# Side-chain recognition between an antibody Fv and KhpA

The antibody covers a varied surface of the RNA-binding protein KhpA. Its heavy chain lies over an acidic patch and the neighbouring β-strands, while its light chain reaches a largely nonpolar region where helices meet a strand. The last residue of the target sequence, which may represent a single domain, lies within reach of both chains.

Target sequence: MKSLVEHIAKALVDEPDEVLVTEQQEGDTLSITLYVHPSDVGKVIGKQGRTAKAMRSLVYAAAVPEHKRVRLDIVD

Starting Fv: VH: QVQLVQSGAEVKKPGSSVKVSCKASGYTFIDSSISWVRQAPGQGLEYLGYILLRSGSTNYNDKFKGRVTITADKSTSTAYMELSSLRSEDTAVYYCARKDREDPEGAFDVWGQGTMVTVSS VL: DVVMTQSPLSLPVTLGQPASISCRSSQSLEYDFYPPQLYWFQQRPGQSPRRLIYKVSNRASGVPDRFSGSGSGTDFTLKISRVEAEDVGVYYCMQNLYGRATFGQGTKLEIK

This is the structural model for those sequences.
Amino acid sequence: MKSLVEHIAKALVDEPDEVLVTEQQEGDTLSITLYVHPSDVGKVIGKQGRTAKAMRSLVYAAAVPEHKRVRLDIVD
Amino acid sequence: QVQLVQSGAEVKKPGSSVKVSCKASGYTFIDSSISWVRQAPGQGLEYLGYILLRSGSTNYNDKFKGRVTITADKSTSTAYMELSSLRSEDTAVYYCARKDREDPEGAFDVWGQGTMVTVSS
Amino acid sequence: DVVMTQSPLSLPVTLGQPASISCRSSQSLEYDFYPPQLYWFQQRPGQSPRRLIYKVSNRASGVPDRFSGSGSGTDFTLKISRVEAEDVGVYYCMQNLYGRATFGQGTKLEIK
């Protein structure tokens, strides 16, 4: 799931070299942390969180066989 | 073990510059940031700015615009903070602190020991 | 810049009693998908600051469970359930929204 989130985020941001993704299994939750340049935080969240919601939904769809929940946090 | 070790105390005259170093060890320096914070005697903490070590991107507190420069040397895992045009009110202990971007819990978790900078005539 | 306002600035407490420190931000720190960048630090006399709490309520490794953080929006609280002698020092809240950190004024905790 890291590479999926990385690919999408790099397409959205002005500083793609600062994009870093970590993932961690927490019980039945896949926790994704997306690091971006501070000036790009709004670009990956999007208006009313729509972009981040779409990203979480894509990860969830790709991860359904192994995980029941996905958490996405954006960090600068 | 993760450490930030800062350079020693300095005594400076008004109008001069000071450059404080912060040497990192025990973690992946390039996947992190270094922030600088100062504390005047008997006063609170004041943020100066940061550097992102992968890109070299910096951001500074507007209060210090034009007087603070933050740099790094990736080959020695060392960050630097330079403060120019020193005034007596710049007398403070200067701290570095890290944000490890490979660990979600690694934000402002490790601080340097502090560097006393005294500005007096 | 986001202004952080602590109260009280001086907090004398009897050993074994609870303590509570308030921190208010000039704008909301609460955003969907972007965890609130609110931190608490302890500075014992003569020492560097130490992180106690990160992201509002998460206790840092090695911090006793008598320390807890809470809050949302613009209002945040650090609580010490039973003050011990080693808790003497100055406590700072800090926000780091978009990497532009600002600190509260500090709260000096003393044993009375």
């Amino acid at each position: 799931m890291k590479s999926l989130v990385e690919h999408i985020a790099k397409a959205l941001v002005d500083e793609p070299d600062e994009v870093l993704v970590t993932e961690q299994q927490e019980g039945d939750t896949l926790s994704i942390t997306l690091y971006v340049h501070p000036s790009d935080v709004g670009k990956v969240i999007g208006k009313q969180g729509r972009t981040a919601k779409a990203m979480r939904s894509l990860v969830y769809a790709a991860a359904v066989p192994e995980h029941k929940r996905v958490r996405l946090d954006i960090v600068d | 073990q993760v450490q930030l070790v800062q350079s020693g105390a300095e005594v400076k005259k008004p109008g001069s510059s000071v450059k404080v170093s912060c040497k990192a060890s025990g973690y992946t320096f390039i996947d992190s940031s270094i922030s600088w914070v100062r504390q005047a005697p008997g006063q609170g903490l004041e943020y100066l700015g940061y550097i992102l070590l992968r890109s070299g991107s910096t951001n500074y507190n507007d209060k210090f615009k034009g007087r603070v420069t933050i740099t790094a040397d990736k080959s020695t895992s060392t960050a630097y903070m330079e403060l120019s045009s020193l005034r007596s009110e710049d007398t403070a202990v200067y701290y570095c602190a890290r944000k490890d971007r490979e660990d979600p819990e690694g934000a402002f978790d490790v601080w340097g020991q502090g560097t006393m900078v005294t500005v007096s005539s | 810049d986001v202004v952080m306002t602590q109260s009280p600035l001086s907090l004398p407490v009897t050993l074994g009693q609870p303590a509570s420190i308030s921190c208010r931000s000039s704008q909301s720190l609460e955003y969907d998908f972007y965890p609130p960048q609110l931190y608490w630090f302890q500075q014992r006399p003569g020492q560097s600051p130490r992180r106690l709490i990160y992201k509002v309520s998460n206790r840092a490794s090695g911090v006793p469970d008598r320390f807890s953080g809470s809050g949302s929006g613009t209002d945040f609280t650090l609580k010490i359930s039973r003050v011990e002698a080693e808790d003497v020092g100055v406590y700072y809240c800090m926000q780091n929204l978009y990497g532009r950190a600002t600190f509260g004024q500090g709260t000096k905790l003393e044993i009375k």

Binder residues are labelled heavy or light and numbered sequentially along each chain, without an antibody numbering scheme. All structures and binding outcomes described here come from computation, and none has been measured. Each variant is made from the best design so far and compared with it.

## 1. Light Tyr98Phe

With light Tyr98Phe, in CDR-L3, predicted binding is stronger. Both rings rest against target Val41, and both residues form a backbone hydrogen bond to target Asp76. Elsewhere, light Phe33 gains packing against target Ile74. Since the replacement removes only a hydroxyl group, a less polar ring may suit the surroundings of the valine. This variant becomes the best design so far.

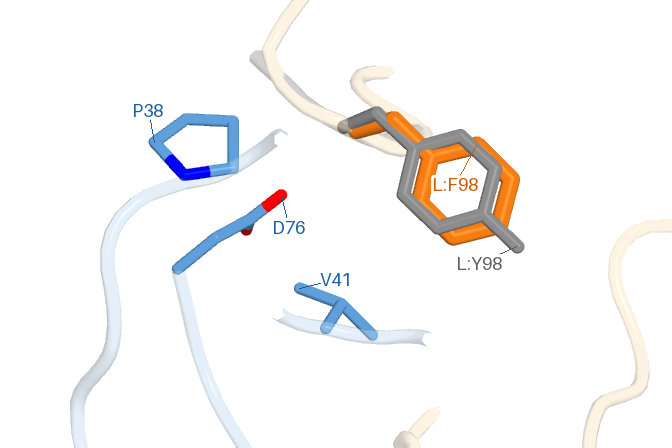
Light Tyr98Phe, with the old side chain in gray, the new one in orange, and target Pro38, Val41 and Asp76 in blue. In every panel, a dashed line is a polar contact in that particular model; some don't hold up in repeat predictions, and the text doesn't count them.

## 2. Light Leu97Arg

Light Leu97Arg, also in CDR-L3, is predicted to destabilize the complex severely. Leucine only grazes target Asp76, yet with arginine the antibody cannot be placed reliably on the target. So faint a contact does not explain the loss. Leucine may help shape the loop in a space that cannot accommodate a long, charged side chain, and it is retained.

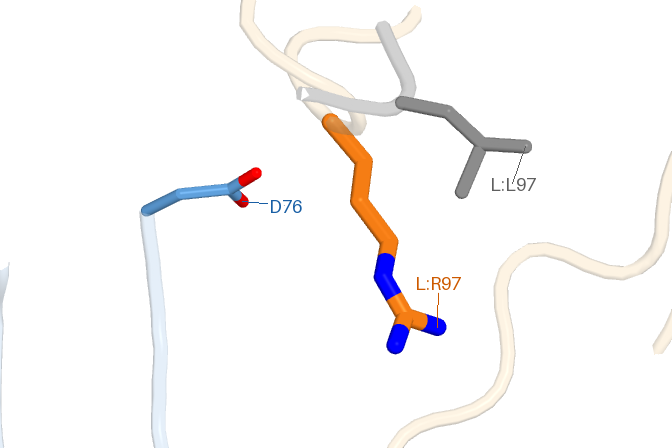
Light Leu97Arg beside target Asp76.

## 3. Heavy Ser55Glu

The CDR-H2 variant heavy Ser55Glu is predicted to bind more weakly. Serine sits against target Glu18 and hydrogen-bonds to it through both backbone and side chain. Glutamate gives up these bonds and lies against target Asp17, bringing its negative charge close to target Glu15, Asp17 and Glu18. Lost hydrogen bonding, compounded by repulsion, probably accounts for the result. Serine stays.

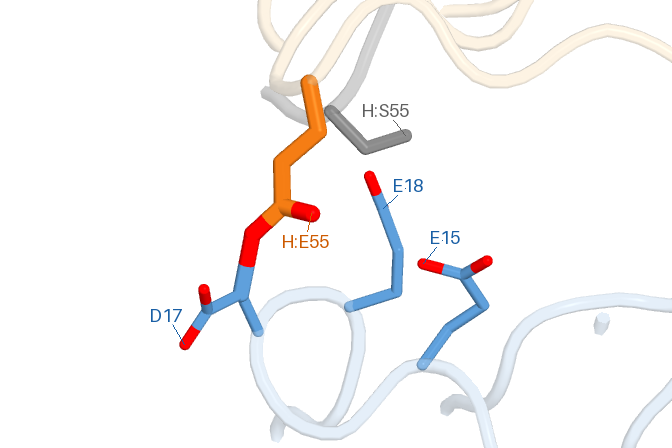
Heavy Ser55Glu with target Glu15, Asp17 and Glu18.

## 4. Heavy Arg54Tyr

The modelled interface deteriorates with heavy Arg54Tyr, in CDR-H2. Arginine makes only glancing contact with target Asp17 and Glu18, whereas tyrosine settles against Asp17. Electrostatic attraction does not require close packing, so a positive charge near this acidic patch may be worth more than a ring touching it. The replacement is set aside.

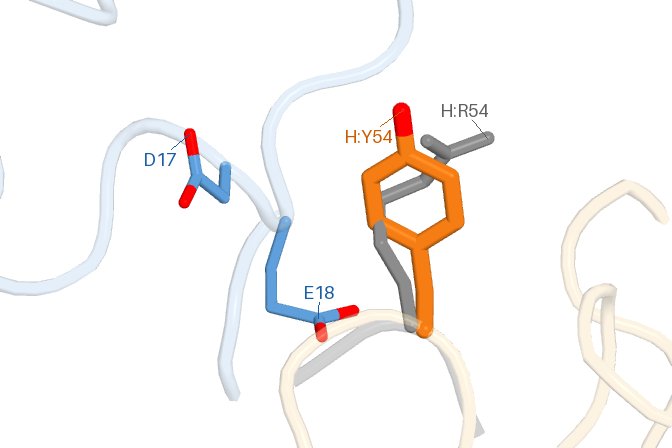
Heavy Arg54Tyr near target Asp17 and Glu18.

## 5. Heavy Ser55Tyr

Heavy Ser55Tyr is predicted to diminish binding. The ring lies against target Asp17 and Glu18, but the hydrogen bonds from serine to Glu18 disappear, as does the bond between heavy Ser57 and target His37. Because a neutral replacement also fares poorly, charge is unlikely to be the whole explanation here. The position appears to favor a small hydrogen-bond donor that lets CDR-H2 approach closely, and serine is kept.

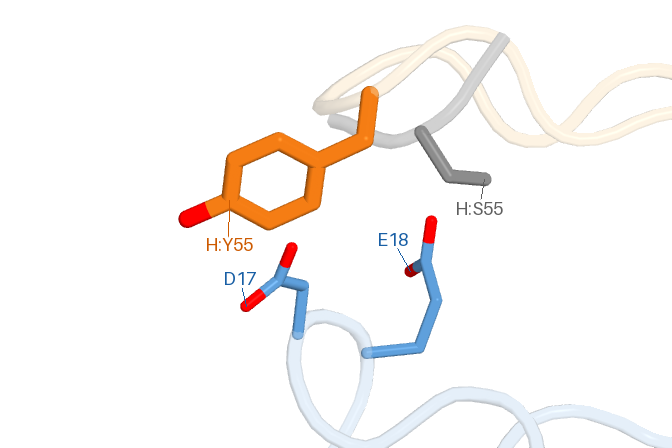
Heavy Ser55Tyr alongside target Asp17 and Glu18.

## 6. Heavy Lys99Gly

Predicted binding is far weaker with heavy Lys99Gly, in CDR-H3. Lysine forms a salt bridge with target Asp76 and a hydrogen bond to its backbone, while the glycine variant yields no dependable model of the complex. Glycine removes the side chain responsible for those interactions and may also loosen the loop, effects that cannot be separated here. Lysine remains in place.

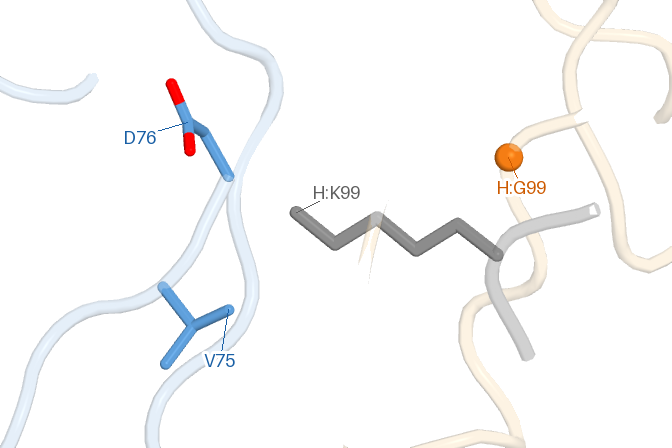
Heavy Lys99Gly with target Val75 and Asp76.

## 7. Heavy Tyr50Arg

Heavy Tyr50Arg, in CDR-H2, is predicted to destabilize the complex. Tyrosine brushes target His37 and Pro38, and arginine keeps only a faint contact with Pro38. That difference explains little. One possibility is that arginine brings a charge into a partly enclosed space with no partner to compensate it. The variant is not carried forward.

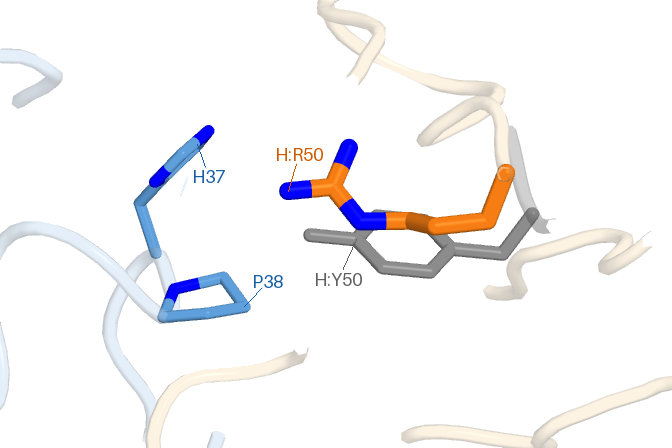
Heavy Tyr50Arg near target His37 and Pro38.

## 8. Heavy Asp103Ser

Heavy Asp103Ser, in CDR-H3, leaves predicted binding essentially unchanged. Aspartate only skims target Tyr35, whereas serine forms a hydrogen bond to it through the binder's backbone. Such a bond needs no particular side chain, and the result suggests that the carboxylate contributes little on balance. The best design so far keeps aspartate.

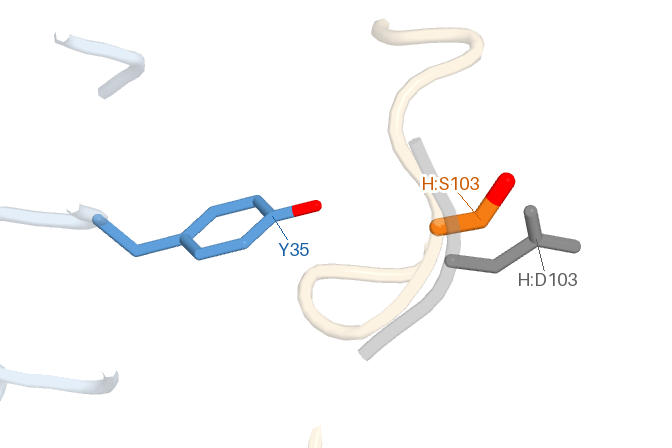
Heavy Asp103Ser beside target Tyr35.

## 9. Heavy Arg101Val

With heavy Arg101Val, in CDR-H3, the antibody is predicted to bind more weakly. Arginine forms a salt bridge with target Glu18, hydrogen-bonds to the backbone of target Glu18 and Val36, and lies against target Tyr35. Valine scarcely reaches target Leu20 and Tyr35, and the salt bridge from heavy Lys99 to target Asp76 is also lost. A short, nonpolar side chain presumably cannot replace the reach, charge and hydrogen bonding of arginine, which is retained.

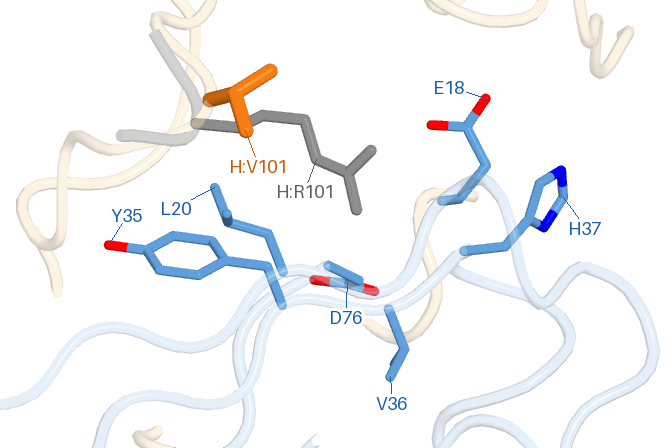
Heavy Arg101Val among target Glu18, Leu20, Tyr35, Val36, His37 and Asp76.

## 10. Heavy Tyr50Met

Predicted binding stays about the same with heavy Tyr50Met. The marginal contacts of tyrosine with target His37 and Pro38 give way to no persistent contact at all. The salt bridge between heavy Lys99 and target Asp76 also disappears, suggesting that the lysine's value extends beyond that ion pair. Tolerance of methionine implies that the penalty for heavy Tyr50Arg comes from introducing arginine more than from removing the ring. Tyrosine stays.

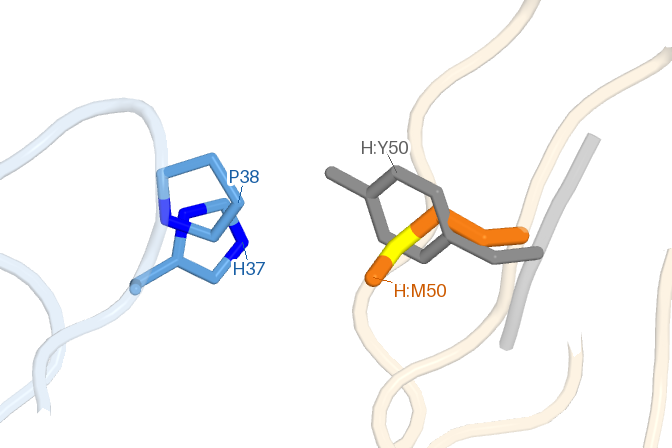
Heavy Tyr50Met with target His37 and Pro38.

## 11. Heavy Glu102Thr

Heavy Glu102Thr, in CDR-H3, is predicted to boost binding. Glutamate lightly touches target Leu20 and Tyr35, and threonine has an equally tenuous contact with target Thr22, so direct contacts do not explain the gain. Removing a negative charge near an acidic surface may help, or the β-branched side chain may steady the loop. The replacement joins light Tyr98Phe in the best design so far.

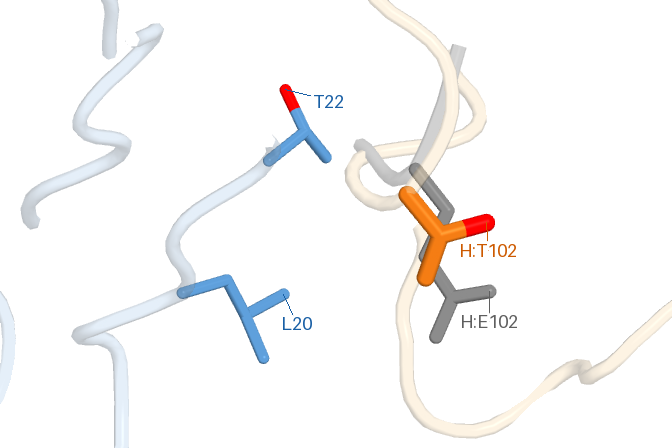
Heavy Glu102Thr near target Leu20 and Thr22.

## 12. Heavy Arg101Ser

Heavy Arg101Ser makes predicted binding weaker. Serine retains only a trace of contact with target Tyr35, losing the salt bridge to target Glu18 and the hydrogen bonds to the backbone of target Glu18 and Val36. Target Asp76 also loses its salt bridge with heavy Lys99 and its hydrogen bonds to the backbone of light Phe98 and Gly99.

New contacts fail to compensate: heavy Lys99 presses against target Asp76, light Tyr34 meets target Ile45, and the backbone of heavy Thr102 bonds to target Tyr35. Neither valine nor serine substitutes for arginine, whose long, charged side chain may also help seat the neighbouring loops. Arginine is kept.

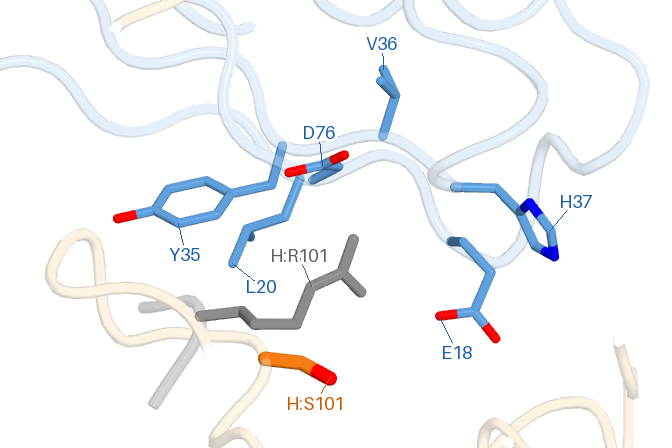
Heavy Arg101Ser among target Glu18, Leu20, Tyr35, Val36, His37 and Asp76.

## 13. Light Phe98Met

With light Phe98Met, the modelled interface deteriorates. Methionine preserves both the packing against target Val41 and the backbone hydrogen bond to target Asp76, so the contacts offer no clear cause. A rigid, flat ring may fill this space better than a flexible chain. Phenylalanine, favored over both tyrosine and methionine, remains.

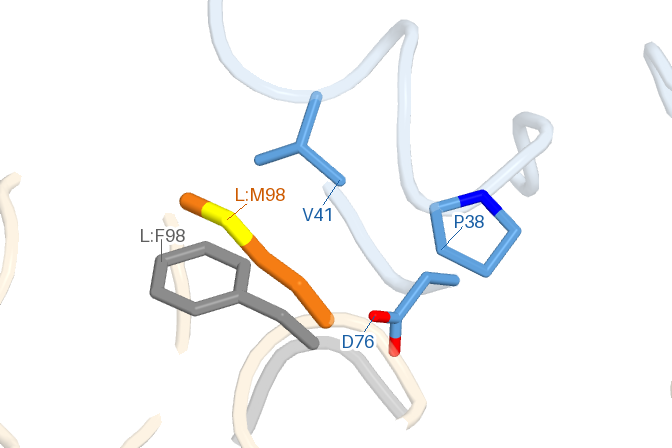
Light Phe98Met with target Pro38, Val41 and Asp76.

## 14. Light Asn96Ser

The CDR-L3 variant light Asn96Ser is predicted to bind more tightly. Asparagine and serine alike make only marginal contact with target Asp76, leaving the gain unexplained by direct interactions. The smaller side chain may allow the loop to adopt its bound shape more easily. Serine is carried forward in the best design so far.

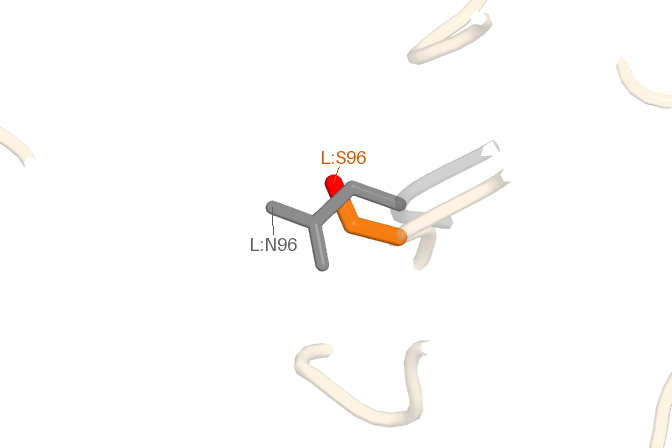
Light Asn96Ser, with no target residue close enough to be drawn.

## 15. Heavy Asp31Asn

Heavy Asp31Asn, in CDR-H1, has no appreciable effect on predicted binding. Both side chains rest on target Leu20, and heavy Arg54 gains a hydrogen bond to the backbone of target Asp17 without evident benefit. Aspartate and asparagine are similar in shape, which may matter more than charge against a leucine. Aspartate is retained.

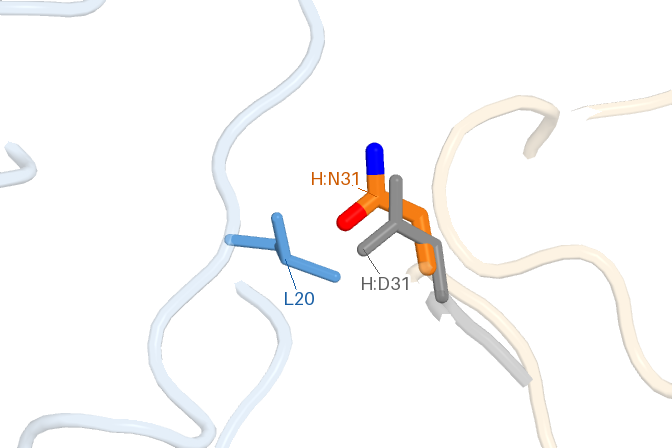
Heavy Asp31Asn beside target Leu20.

## 16. Light Phe33Gly

Light Phe33Gly, in CDR-L1, is predicted to diminish binding greatly. The ring nestles among target Gly49, the helical residues Ala52, Lys53 and Arg56, and the strand residue Leu72. Glycine preserves the main-chain hydrogen bond with target Ile74 but loses all of this packing. The ring's burial therefore appears central, although added loop flexibility may contribute to the loss. Lysine and arginine can help line such a site because their side chains have long hydrocarbon stems. Phenylalanine stays.

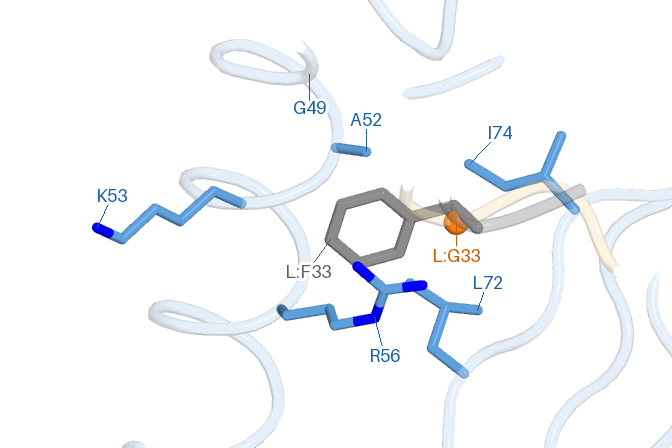
Light Phe33Gly with target Gly49, Ala52, Lys53, Arg56, Leu72 and Ile74.

## The resulting design

The best design overall is variant 14, which combines light Tyr98Phe, heavy Glu102Thr and light Asn96Ser. Its predicted binding is much stronger than that of the starting design, although the interface is modelled with only moderate confidence.

Final Fv: VH: QVQLVQSGAEVKKPGSSVKVSCKASGYTFIDSSISWVRQAPGQGLEYLGYILLRSGSTNYNDKFKGRVTITADKSTSTAYMELSSLRSEDTAVYYCARKDRTDPEGAFDVWGQGTMVTVSS VL: DVVMTQSPLSLPVTLGQPASISCRSSQSLEYDFYPPQLYWFQQRPGQSPRRLIYKVSNRASGVPDRFSGSGSGTDFTLKISRVEAEDVGVYYCMQSLFGRATFGQGTKLEIK

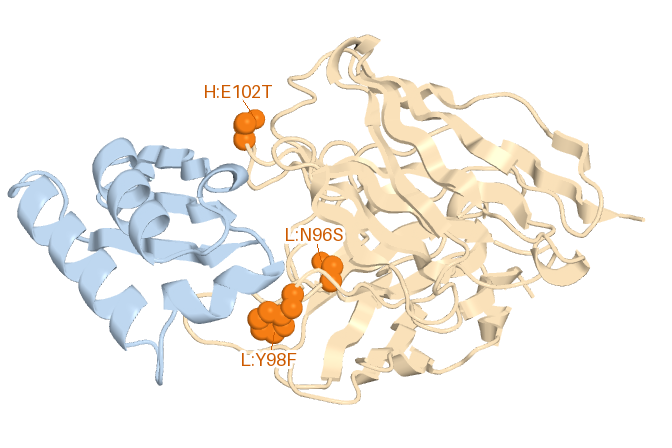
The whole final complex, with the target in pale blue, the binder in pale orange, and the side chains that differ from the start as orange spheres.

## What KhpA favors in a binder

On the light chain, the predictions favor nonpolar aromatic rings: Phe33 between the target's helix and strand, and Phe98 against target Val41. Light Tyr34, which no variant tests, also lies against that valine and hydrogen-bonds to target Asp76, as does the CDR-L3 backbone.

On the heavy chain, they favor positive charge and hydrogen-bond donors facing acidic residues. Lys99 engages target Asp76, the long Arg101 and small Ser55 converge on target Glu18, and Arg54 lies near the same acidic patch. Where contact is faint, small, neutral polar residues are preferred at heavy 102 and light 96, while heavy 31 and 103 tolerate the neutral replacements tried.

The predictions disfavor stripping the ring from light 33, shortening the basic side chains at heavy 99 and 101, and placing an acidic or bulky residue at heavy 55. They also disfavor arginine at heavy 50 and especially at light 97, so positive charge appears useful only where there is room for it and an acidic partner is suitably placed.